The surface that the binder covered on MoaC, the probable cyclic pyranopterin monophosphate synthase of Pyrobaculum aerophilum, ran from a loop near the N terminus, past a strand, to helices and their adjoining loops. The binder was a 117-residue nanobody. All structures and binding effects described here were predicted by computation, not measured.

Target sequence: MIVDISKKPDVFRYARASANADVKKCNTAVAAKAATVASRYLPFLHPLPLSATAWCKDGKFYVEGIAHWQTGVEMDVLFGVLVGLLGSGAVKIENLRVEIKQKQTTPPIIENVNTSEAPITREGDLVASAYGRMKVVNLDIVKNPVEKGHPIYAAQTAAALNAKRLCELLGGPCPSVQHFKIEIITSDSVEVRTFIKARDITPAPEALFSAGVALLTIWDMIKKYEKDENGQYPYTYISELHLD

Starting nanobody: EVQLVESGGGLVQPGGSLTLSCAASGFTFSSYWLAWYRQAPGKKRELVAGISSGGDTVYMDSVKGRFTISRDNAKNSVYLQMNSLRAEDTAVYYCAAEYGDSYIDYWGQGTLVTVSS

A model of the two together, with the target as the first chain:
Amino acid sequence: MIVDISKKPDVFRYARASANADVKKCNTAVAAKAATVASRYLPFLHPLPLSATAWCKDGKFYVEGIAHWQTGVEMDVLFGVLVGLLGSGAVKIENLRVEIKQKQTTPPIIENVNTSEAPITREGDLVASAYGRMKVVNLDIVKNPVEKGHPIYAAQTAAALNAKRLCELLGGPCPSVQHFKIEIITSDSVEVRTFIKARDITPAPEALFSAGVALLTIWDMIKKYEKDENGQYPYTYISELHLD
Amino acid sequence: EVQLVESGGGLVQPGGSLTLSCAASGFTFSSYWLAWYRQAPGKKRELVAGISSGGDTVYMDSVKGRFTISRDNAKNSVYLQMNSLRAEDTAVYYCAAEYGDSYIDYWGQGTLVTVSS
């Protein structure tokens, strides 16, 4: 279910997300663009008119966004970081998190930074596997239906669909998916493993993307239960996301 | 003016029961997600139970099977039935309301529950 927001007022919504990754050159153009279309990929996000900026500093990749709208923008900027890092050639991503989210009555300033692009290589094995781990406060909520649906079943479906859609965001040739498998386990955290077989080009970015989308779908479905009293996420984040 | 007013807190022996009530005014109650949070001394405020506008419920592990959340939209009220109470359930309990896919819009002032011999 996409939650009913028809009665919410427009206010300025700001968020900044970040992750650690070892990349040679950051694809900030792809990240900013991906954040603006995140609702087309994360199935329960409301569409909104997002302005987004991305940058790298000291081994971290950042996306921030603002909208004058009815919903927060934290999931959109998280999605932007994920896609931006994949468009930067990342094979290991750590600590994908919301640094801050805010509502305010005056528009925040998003500074212009120079955008950059990096080519993504499609050389590699035609079979790929990825692993992701997300820390959450409320593991039991993940295991059970919530208002939006069942978090695990929704994540499996969103991941399978999105395994075929990363190239819409990155450009270039798409792998022809021959097989996709996902396993989601709740231990002391939410763990995901994806497996993709493709015909002509490596699906390694798609294995990472589908795992990340699964975790972000779960996060979005449970986010009201994960917030502290100040509306922040001090204990909810994707701690690791990498190729096997 | 939005108000959430908790009642029903008090002193109870281990194994006992209490019912908390939260009366709401100043907003369209039936459209809101309602919840109970609690805060023990020296701890962070934590979710106890939540109930959607459609009646779907969620519970923390530590209270599953012992606590039951319910709502009465005709009375603009949300309830927490607490059974088999333990000393670790001692806390201030807060009513909370949220509309949409955001964070808590309204908090109550809290009601104290003390579980002690």
């Amino acid at each position: 279910m996409i939650v009913d927001i028809s009665k919410k007022p427009d206010v300025f919504r700001y968020a900044r997300a970040s992750a650690n990754a070892d990349v040679k050159k950051c694809n900030t153009a792809v990240a900013a663009k991906a954040a603006t279309v995140a609702s087309r990929y994360l199935p329960f996000l409301h569409p909104l008119p997002l302005s987004a900026t991305a940058w790298c500093k000291d081994g971290k990749f950042y996306v921030e966004g603002i909208a004058h709208w009815q919903t927060g923008v934290e999931m959109d900027v998280l999605f932007g970081v994920l896609v931006g890092l994949l468009g930067s050639g990342a094979v290991k991503i750590e600590n994908l998190r919301v640094e801050i989210k805010q509502k305010q009555t005056t528009p925040p300033i998003i500074e212009n930074v120079n955008t950059s692009e990096a080519p993504i290589t499609r050389e590699g094995d035609l079979v790929a596997s990825a692993y992701g781990r997300m820390k959450v406060v409320n593991l039991d909520i993940v295991k059970n239906p919530v208002e939006k649906g069942h978090p695990i079943y929704a994540a499996q479906t969103a991941a399978a669909l999105n395994a075929k859609r990363l190239c819409e965001l990155l450009g270039g040739p798409c792998p022809s998916v021959q097989h996709f498998k996902i396993e989601i386990i709740t231990s002391d955290s939410v763990e995901v493993r994806t497996f993709i077989k493709a015909r002509d080009i490596t699906p390694a970015p798609e294995a990472l993307f589908s795992a990340g989308v699964a975790l972000l779908t779960i996060w979005d479905m449970i986010k009201k239960y994960e917030k502290d009293e100040n509306g922040q996420y001090p204990y909810t984040y994707i701690s690791e996301l990498h190729l096997d | 003016e939005v108000q959430l007013v908790e009642s029903g807190g008090g002193l109870v022996q281990p194994g006992g029961s209490l019912t908390l009530s939260c009366a709401a005014s100043g907003f369209t109650f039936s459209s809101y997600w309602l919840a109970w949070y609690r805060q023990a001394p020296g701890k962070k405020r934590e979710l106890v139970a939540g109930i959607s506008s459609g009646g779907d419920t969620v519970y923390m592990d530590s209270v599953k099977g012992r606590f039951t959340i319910s709502r009465d939209n005709a009375k603009n009220s949300v309830y927490l039935q607490m059974n088999s109470l333990r000393a670790e359930d001692t806390a201030v309990y807060y009513c909370a309301a949220e509309y949409g896919d955001s964070y808590i819009d309204y908090w109550g002032q809290g009601t104290l529950v003390t579980v002690s011999s």

Residues were numbered sequentially along each chain, not by an antibody scheme. At the start, the nanobody's W33, L47 and V58 gathered around target Y225. In CDR3, the third antigen-binding loop, Y99 lay along the target's N-terminal loop, D101 formed salt bridges with target K148 and K223, and Y103 rested on target K103, K227 and G231. Each mutant was made from the best nanobody so far, called the parent, and compared with it.

## Mutant 1

According to the model, D56→S and V58→L in CDR2, with framework D61→K, likely had little effect on binding. In the parent, D56 grazed target E147, V58 lay against target I141 and Y225, and D61 sat beside the like-charged target D140. Removing acids near acids might have eased repulsion, but the mutant could not be placed reliably on the target, so its contacts were unknown. The parent was kept.

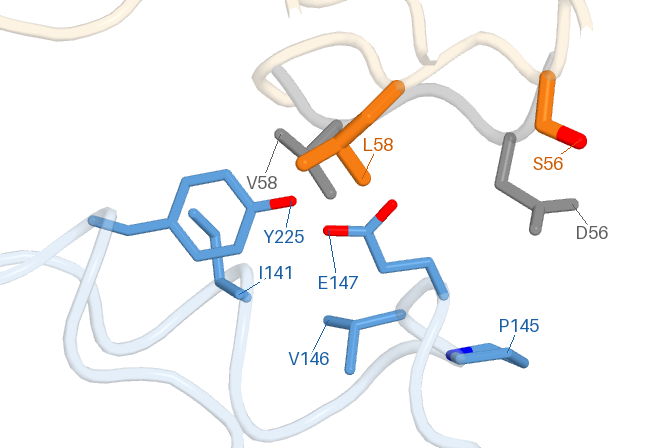
V58→L and D56→S near target I141, E147 and Y225, with old side chains in gray, new ones in orange and target residues in blue. Only one of the repeated predictions is pictured each time, with dashes for its possible hydrogen bonds; the text counts only contacts that most of the models share.

## Mutant 2

With V58→L and the CDR3 mutation S102→E in the sequence, predicted affinity was about the same. S102 had hydrogen-bonded to target K227 through its backbone, a contact that needs no particular side chain. No dependable complex showed whether the glutamate found a partner, and neither mutation was retained.

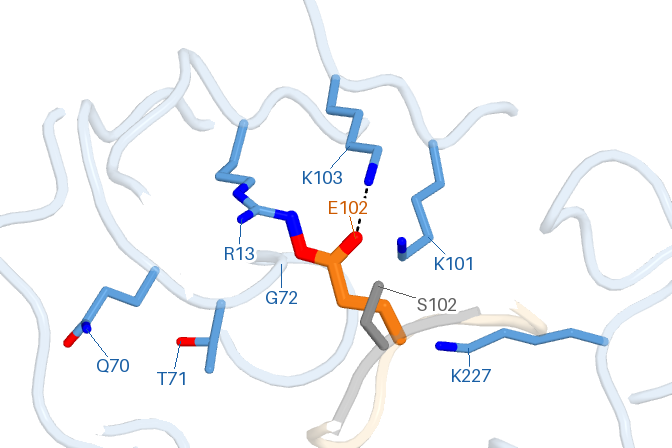
S102→E near target R13, K101, K103 and K227.

## Mutant 3

Once V58→L was introduced with A97→K and I104→L in CDR3, the nanobody became a weaker predicted binder. Neither A97 nor I104 had touched the target consistently, and the mutant's placement was uncertain, so contacts did not explain the loss. The starting design remained the parent.

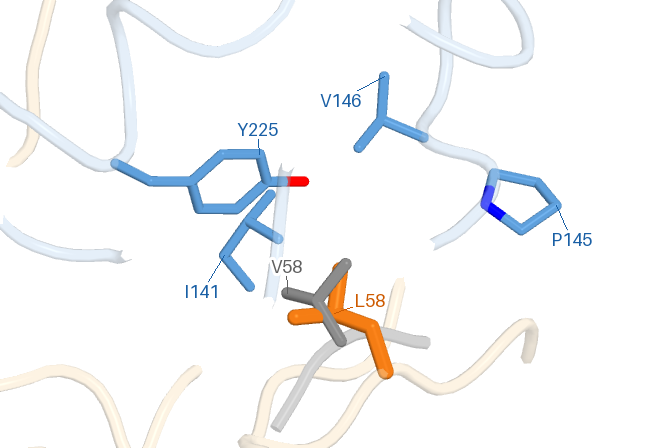
V58→L near target I141, P145, V146 and Y225.

## Mutant 4

The model indicated that D56→Y likely enhanced binding. Where the aspartate had only brushed target E147, the tyrosine lay across target P145, V146 and E147 and hydrogen-bonded to the backbone of P145. A broad ring with a polar tip plausibly suited this loop better than an acid beside a glutamate. Elsewhere, the nanobody's D101 gained contact with target V3 and lost its salt bridge to target K223. This mutant became the parent.

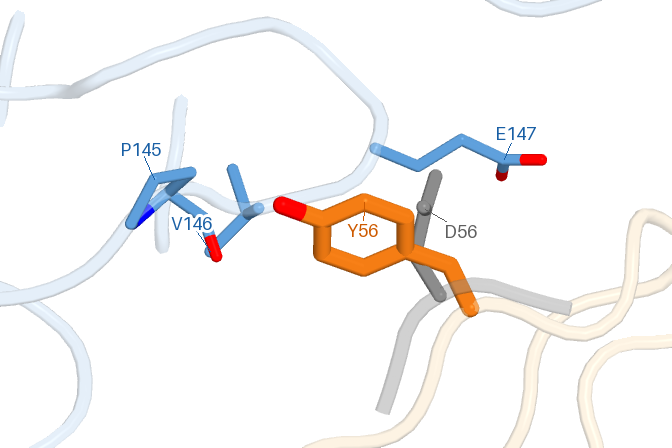
D56→Y beside target P145, V146 and E147.

## Mutant 5

With Y56→D and V58→Y in place, computed affinity was lower. The reversion removed the ring that had covered target P145 to E147, while position 58 acquired a much larger side chain where valine had met target I141 and Y225. The new contacts were unresolved. Since the reversion alone could account for the decline, Y58 could not be judged, and the parent stood.

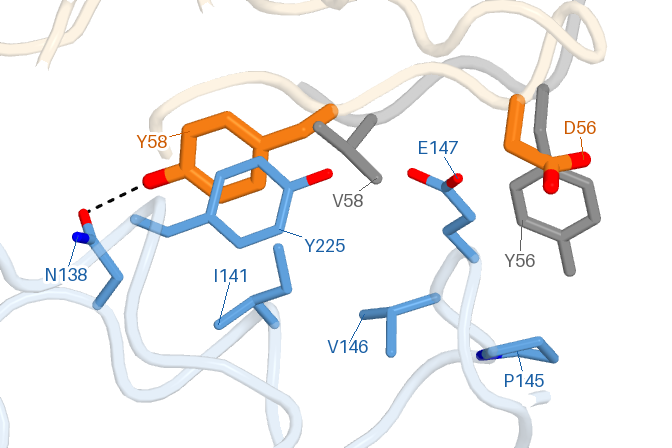
V58→Y and Y56→D near target I141, P145, E147 and Y225.

## Mutant 6

Introducing Y56→D, V58→L and D101→E made the nanobody a weaker binder in the model. The parent's D101 had touched target V3 and paired with target K148 and K224. Glutamate preserved that charge, but no trustworthy structure showed where it went. The loss of Y56 again obscured the effects of the other mutations, and none was kept.

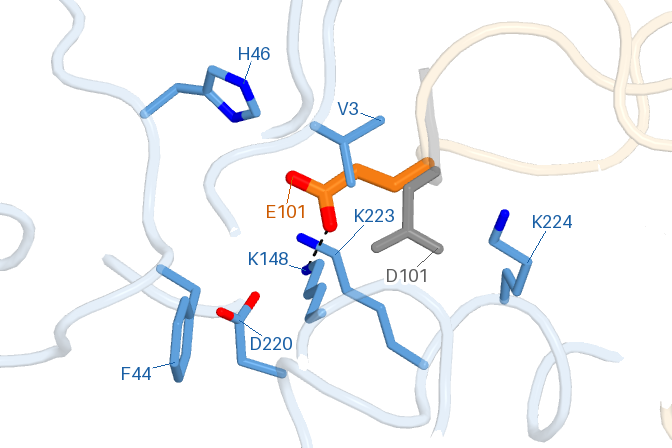
D101→E among target V3, K148, D220, K223 and K224.

## Mutant 7

By the model's account, the combination of W33→D, G50→Y, Y56→R, D61→K and S102→D likely enhanced binding greatly. In CDR1, W33 had rested on the target's helical K224 and Y225, whereas D33 formed a salt bridge with K224. In CDR2, Y50 took over the packing on those helical residues, from a position where glycine had made no lasting contact. D102 replaced the serine's hydrogen bond to target K8 with salt bridges to target K8 and R13, and its backbone bonded to target K101 instead of K227.

R56 still lay on target V146 and E147 but gave up P145, and K61 removed a like charge beside target D140 while scarcely touching it. Pairing acids with the target's basic residues while keeping an aromatic ring on the helix was a plausible source of the gain, although no single mutation could be credited. All five passed into the new parent.

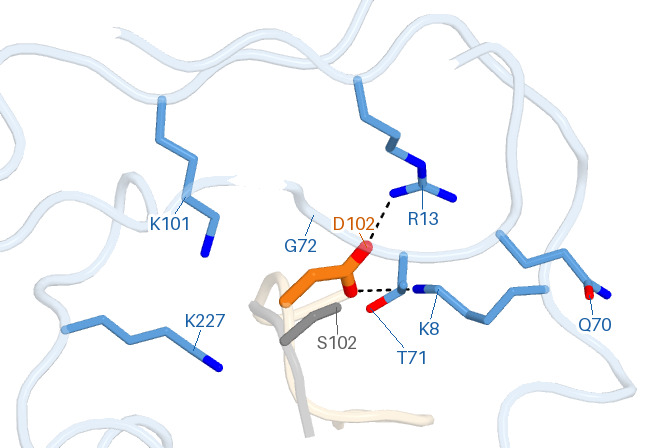
S102→D near target K8, R13, K101 and K227.

## Mutant 8

Once R56→S and Y99→W were in the sequence, predicted affinity was far lower. Serine gave up most of the arginine's contact with target V146 and E147. W99 retained the packing on target K7 and K8 and the backbone bond to K8, but lost the tyrosine's hydrogen bonds to target D4 and S6 and its packing on D4 and I5. The bulkier ring, lacking a hydroxyl, may have fitted this loop poorly. The parent was retained.

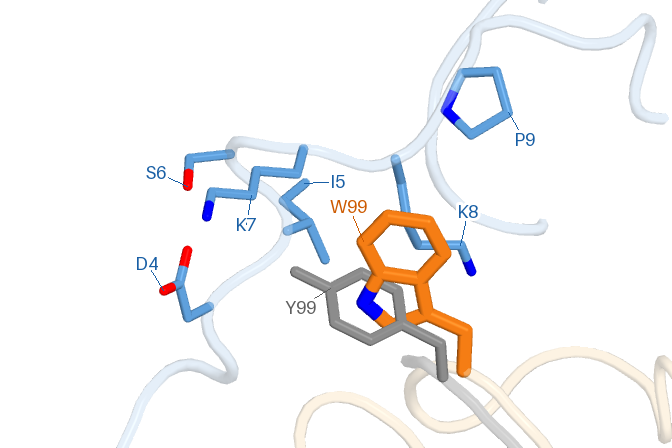
Y99→W beside target D4, I5, S6, K7 and K8.

## Mutant 9

With R56→S and G100→N introduced, the nanobody became a much weaker predicted binder. S56 again only skimmed target E147. G100 had lightly touched target V3, D4 and I5, whereas asparagine pressed against them and bonded to the backbone of D4. However, neighboring Y99 lost its hold on target D4, and the nanobody's S52 lost a hydrogen bond to target E147. Glycine may have provided room or a backbone shape that CDR3 needed. Both mutations were dropped.

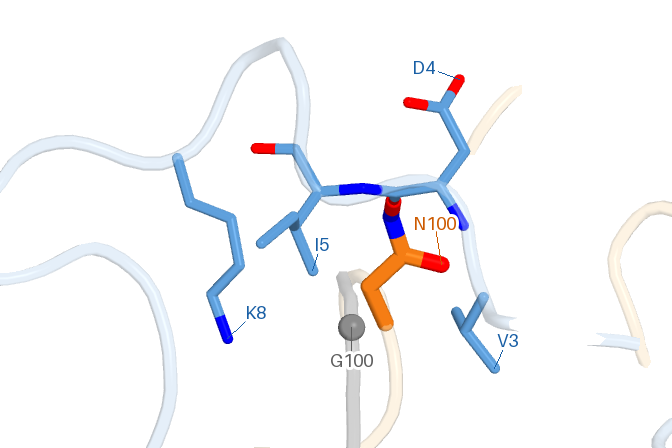
G100→N near target V3, D4, I5 and K8.

## Mutant 10

The model suggested that R56→S with D101→E likely strengthened binding. Like the aspartate, E101 formed salt bridges with target K148 and K223 and touched target V3 and K224, close to the acidic target D220. Its extra reach may have suited the lysines, but the contacts did not explain the gain: S56 made little contact, position 101 lost a backbone bond to target K227, and Y99 lost its bond to target S6.

This mutant became the parent. Because it shared R56→S with mutants 8 and 9, their large losses probably arose from Y99→W and G100→N.

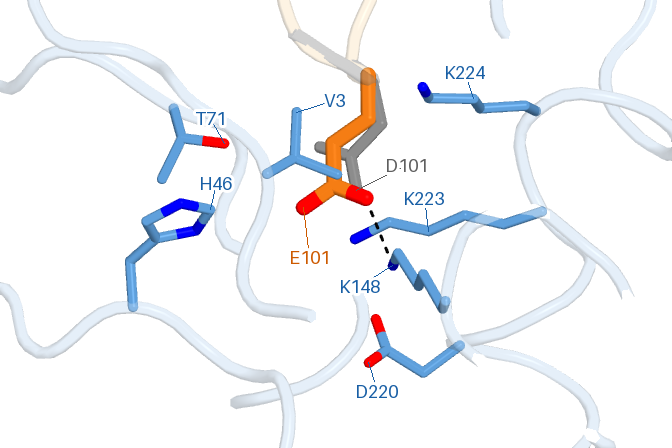
D101→E near target V3, K148, D220, K223 and K224.

## Mutant 11

With S53→E, S56→N and T57→I in CDR2, expected affinity was essentially unchanged. Unlike serine, N56 settled against target V146 and E147 and bonded to the backbone of E147, while Y99 lost its backbone bond to target K8. Positions 53 and 57 had no persistent contact before or after. The parent stayed in place.

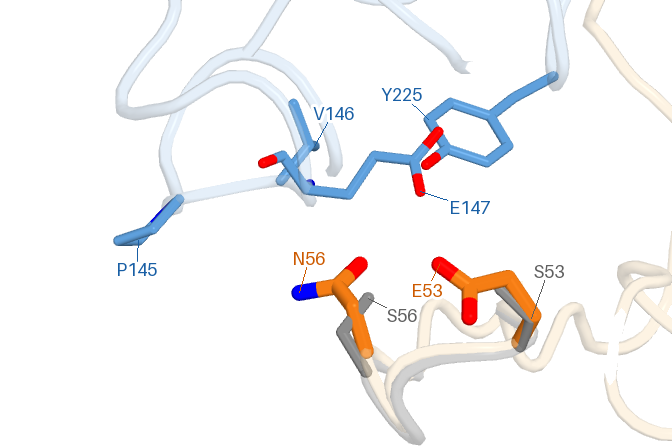
S56→N and S53→E, shown with target P145, V146, E147 and Y225.

## Mutant 12

Once D33→Y and Y103→D were introduced, the nanobody became a far weaker binder in the model. Y33 hydrogen-bonded to target E147 and touched target K224, but could not keep the salt bridge. Y103 had spanned target K101 to K103, N230 and G231, bonding to the backbone of target K101 and Q102. D103 exchanged all this for salt bridges with target K101 and K227, and the nanobody's E98 lost its own bridge to that same K227. New charge pairs apparently did not compensate, although the two mutations' effects could not be separated. Neither was carried forward.

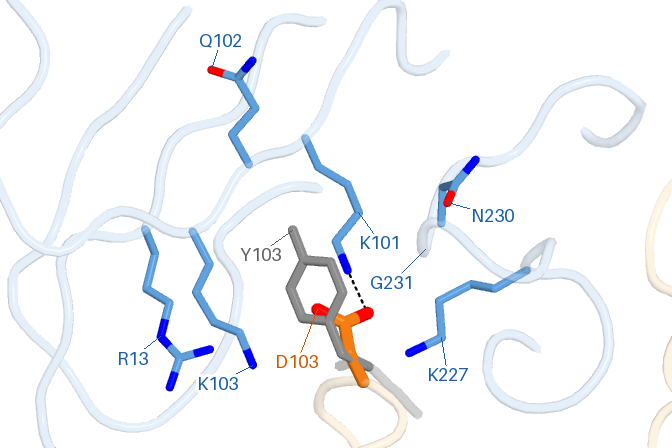
Y103→D among target K101, Q102, K103, K227, N230 and G231.

## Mutant 13

Judging from the model, S31→Y with E101→D likely diminished binding. In CDR1, Y31 leaned on target K7, which serine had hardly reached. The shorter D101 kept its salt bridge to target K148 but lost the one to target K223. This agreed with a preference for glutamate without proving it, since aspartate had reached that lysine in earlier designs and Y31 might have carried its own cost. The parent was kept.

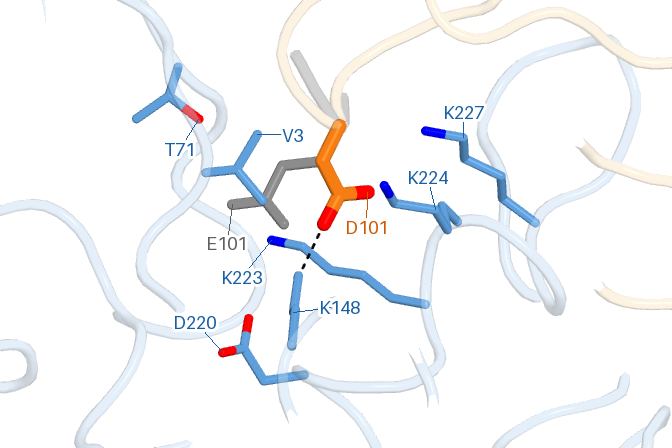
E101→D near target K148, D220, K223, K224 and K227.

## Mutant 14

With S56→N, T57→I and I104→M in the sequence, computed affinity stayed about level. N56 again lay on target V146 and E147 and bonded to the latter's backbone. I57 made no stable contact, and M104 only grazed target K227, as isoleucine had. The added CDR2 contacts once more brought no evident benefit, and the parent remained.

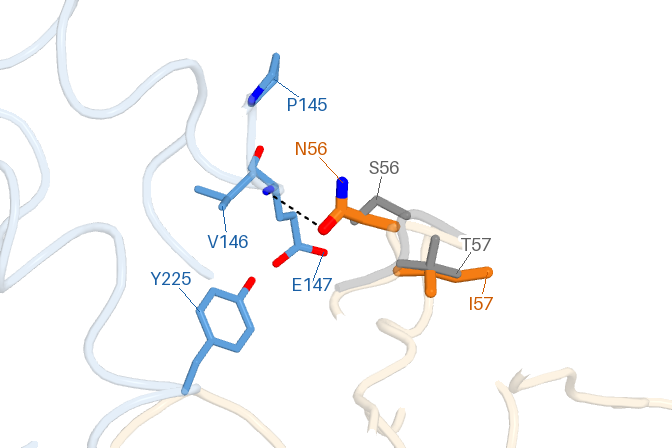
S56→N and T57→I, shown with target P145, V146, E147 and Y225.

## Mutant 15

Introducing S56→N, T57→I and E101→Y made the nanobody a much weaker predicted binder. N56 rested on target E147, and I57 still had no steady partner. Y101 occupied the glutamate's site and hydrogen-bonded to target E147 and K224, but the salt bridges to target K148 and K223 vanished, as did the bond from Y99 to target D4. Because the CDR2 pair had been tolerated in mutants 11 and 14, replacing the acid with a bulky neutral ring was the probable cause. The mutant was set aside.

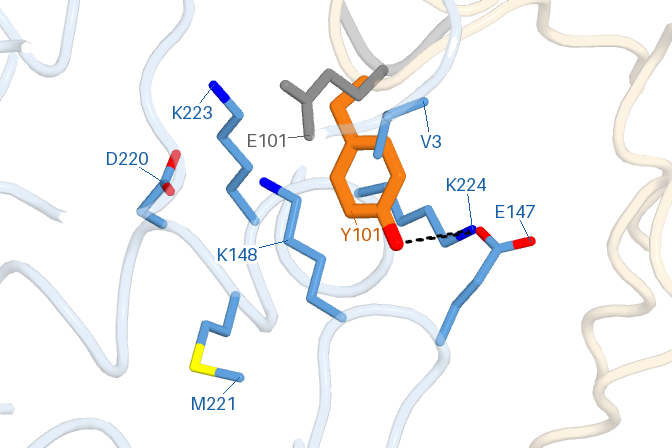
E101→Y among target V3, E147, K148, K223 and K224.

## What the target favored

Mutant 10 was the best design overall and was predicted to bind far better than the start, with a confidently modelled interface. It differed by W33→D, G50→Y, D56→S, D61→K, D101→E and S102→D.

Final nanobody: EVQLVESGGGLVQPGGSLTLSCAASGFTFSSYDLAWYRQAPGKKRELVAYISSGGSTVYMKSVKGRFTISRDNAKNSVYLQMNSLRAEDTAVYYCAAEYGEDYIDYWGQGTLVTVSS

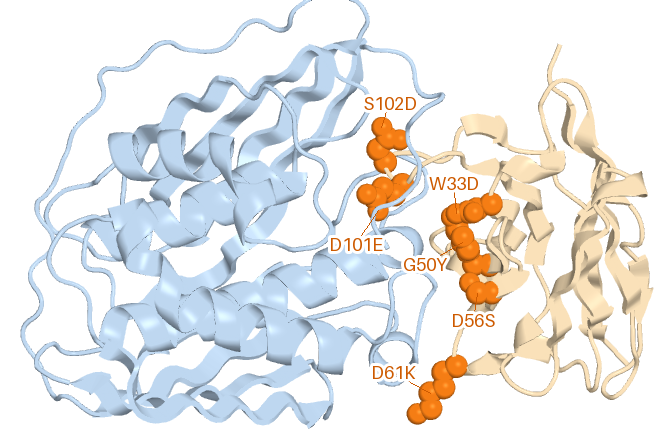
The final complex, with the target in pale blue, the nanobody in pale orange and side chains that differ from the start as orange spheres.

The predictions favored acids facing the target's basic residues: D33 at target K224, D102 at target K8 and R13, and an acid at position 101, probably best as glutamate, at target K148 and K223. They also favored designs with tyrosines among these charges, with Y50 on the target's K224 and Y225, Y99 along its N-terminal loop, and Y103 between its strand and the loop at N230 and G231. The nanobody's hydrophobic L47 and V58 completed the cover of target Y225. Position 56 was more permissive: tyrosine outdid aspartate, but serine sufficed in the final design.

The predictions argued against enlarging Y99 or G100, replacing the acid at 101 with an aromatic ring, or exchanging the acid at 33 and the tyrosine at 103. In each case, new contacts came at the expense of established ones that appeared to matter more.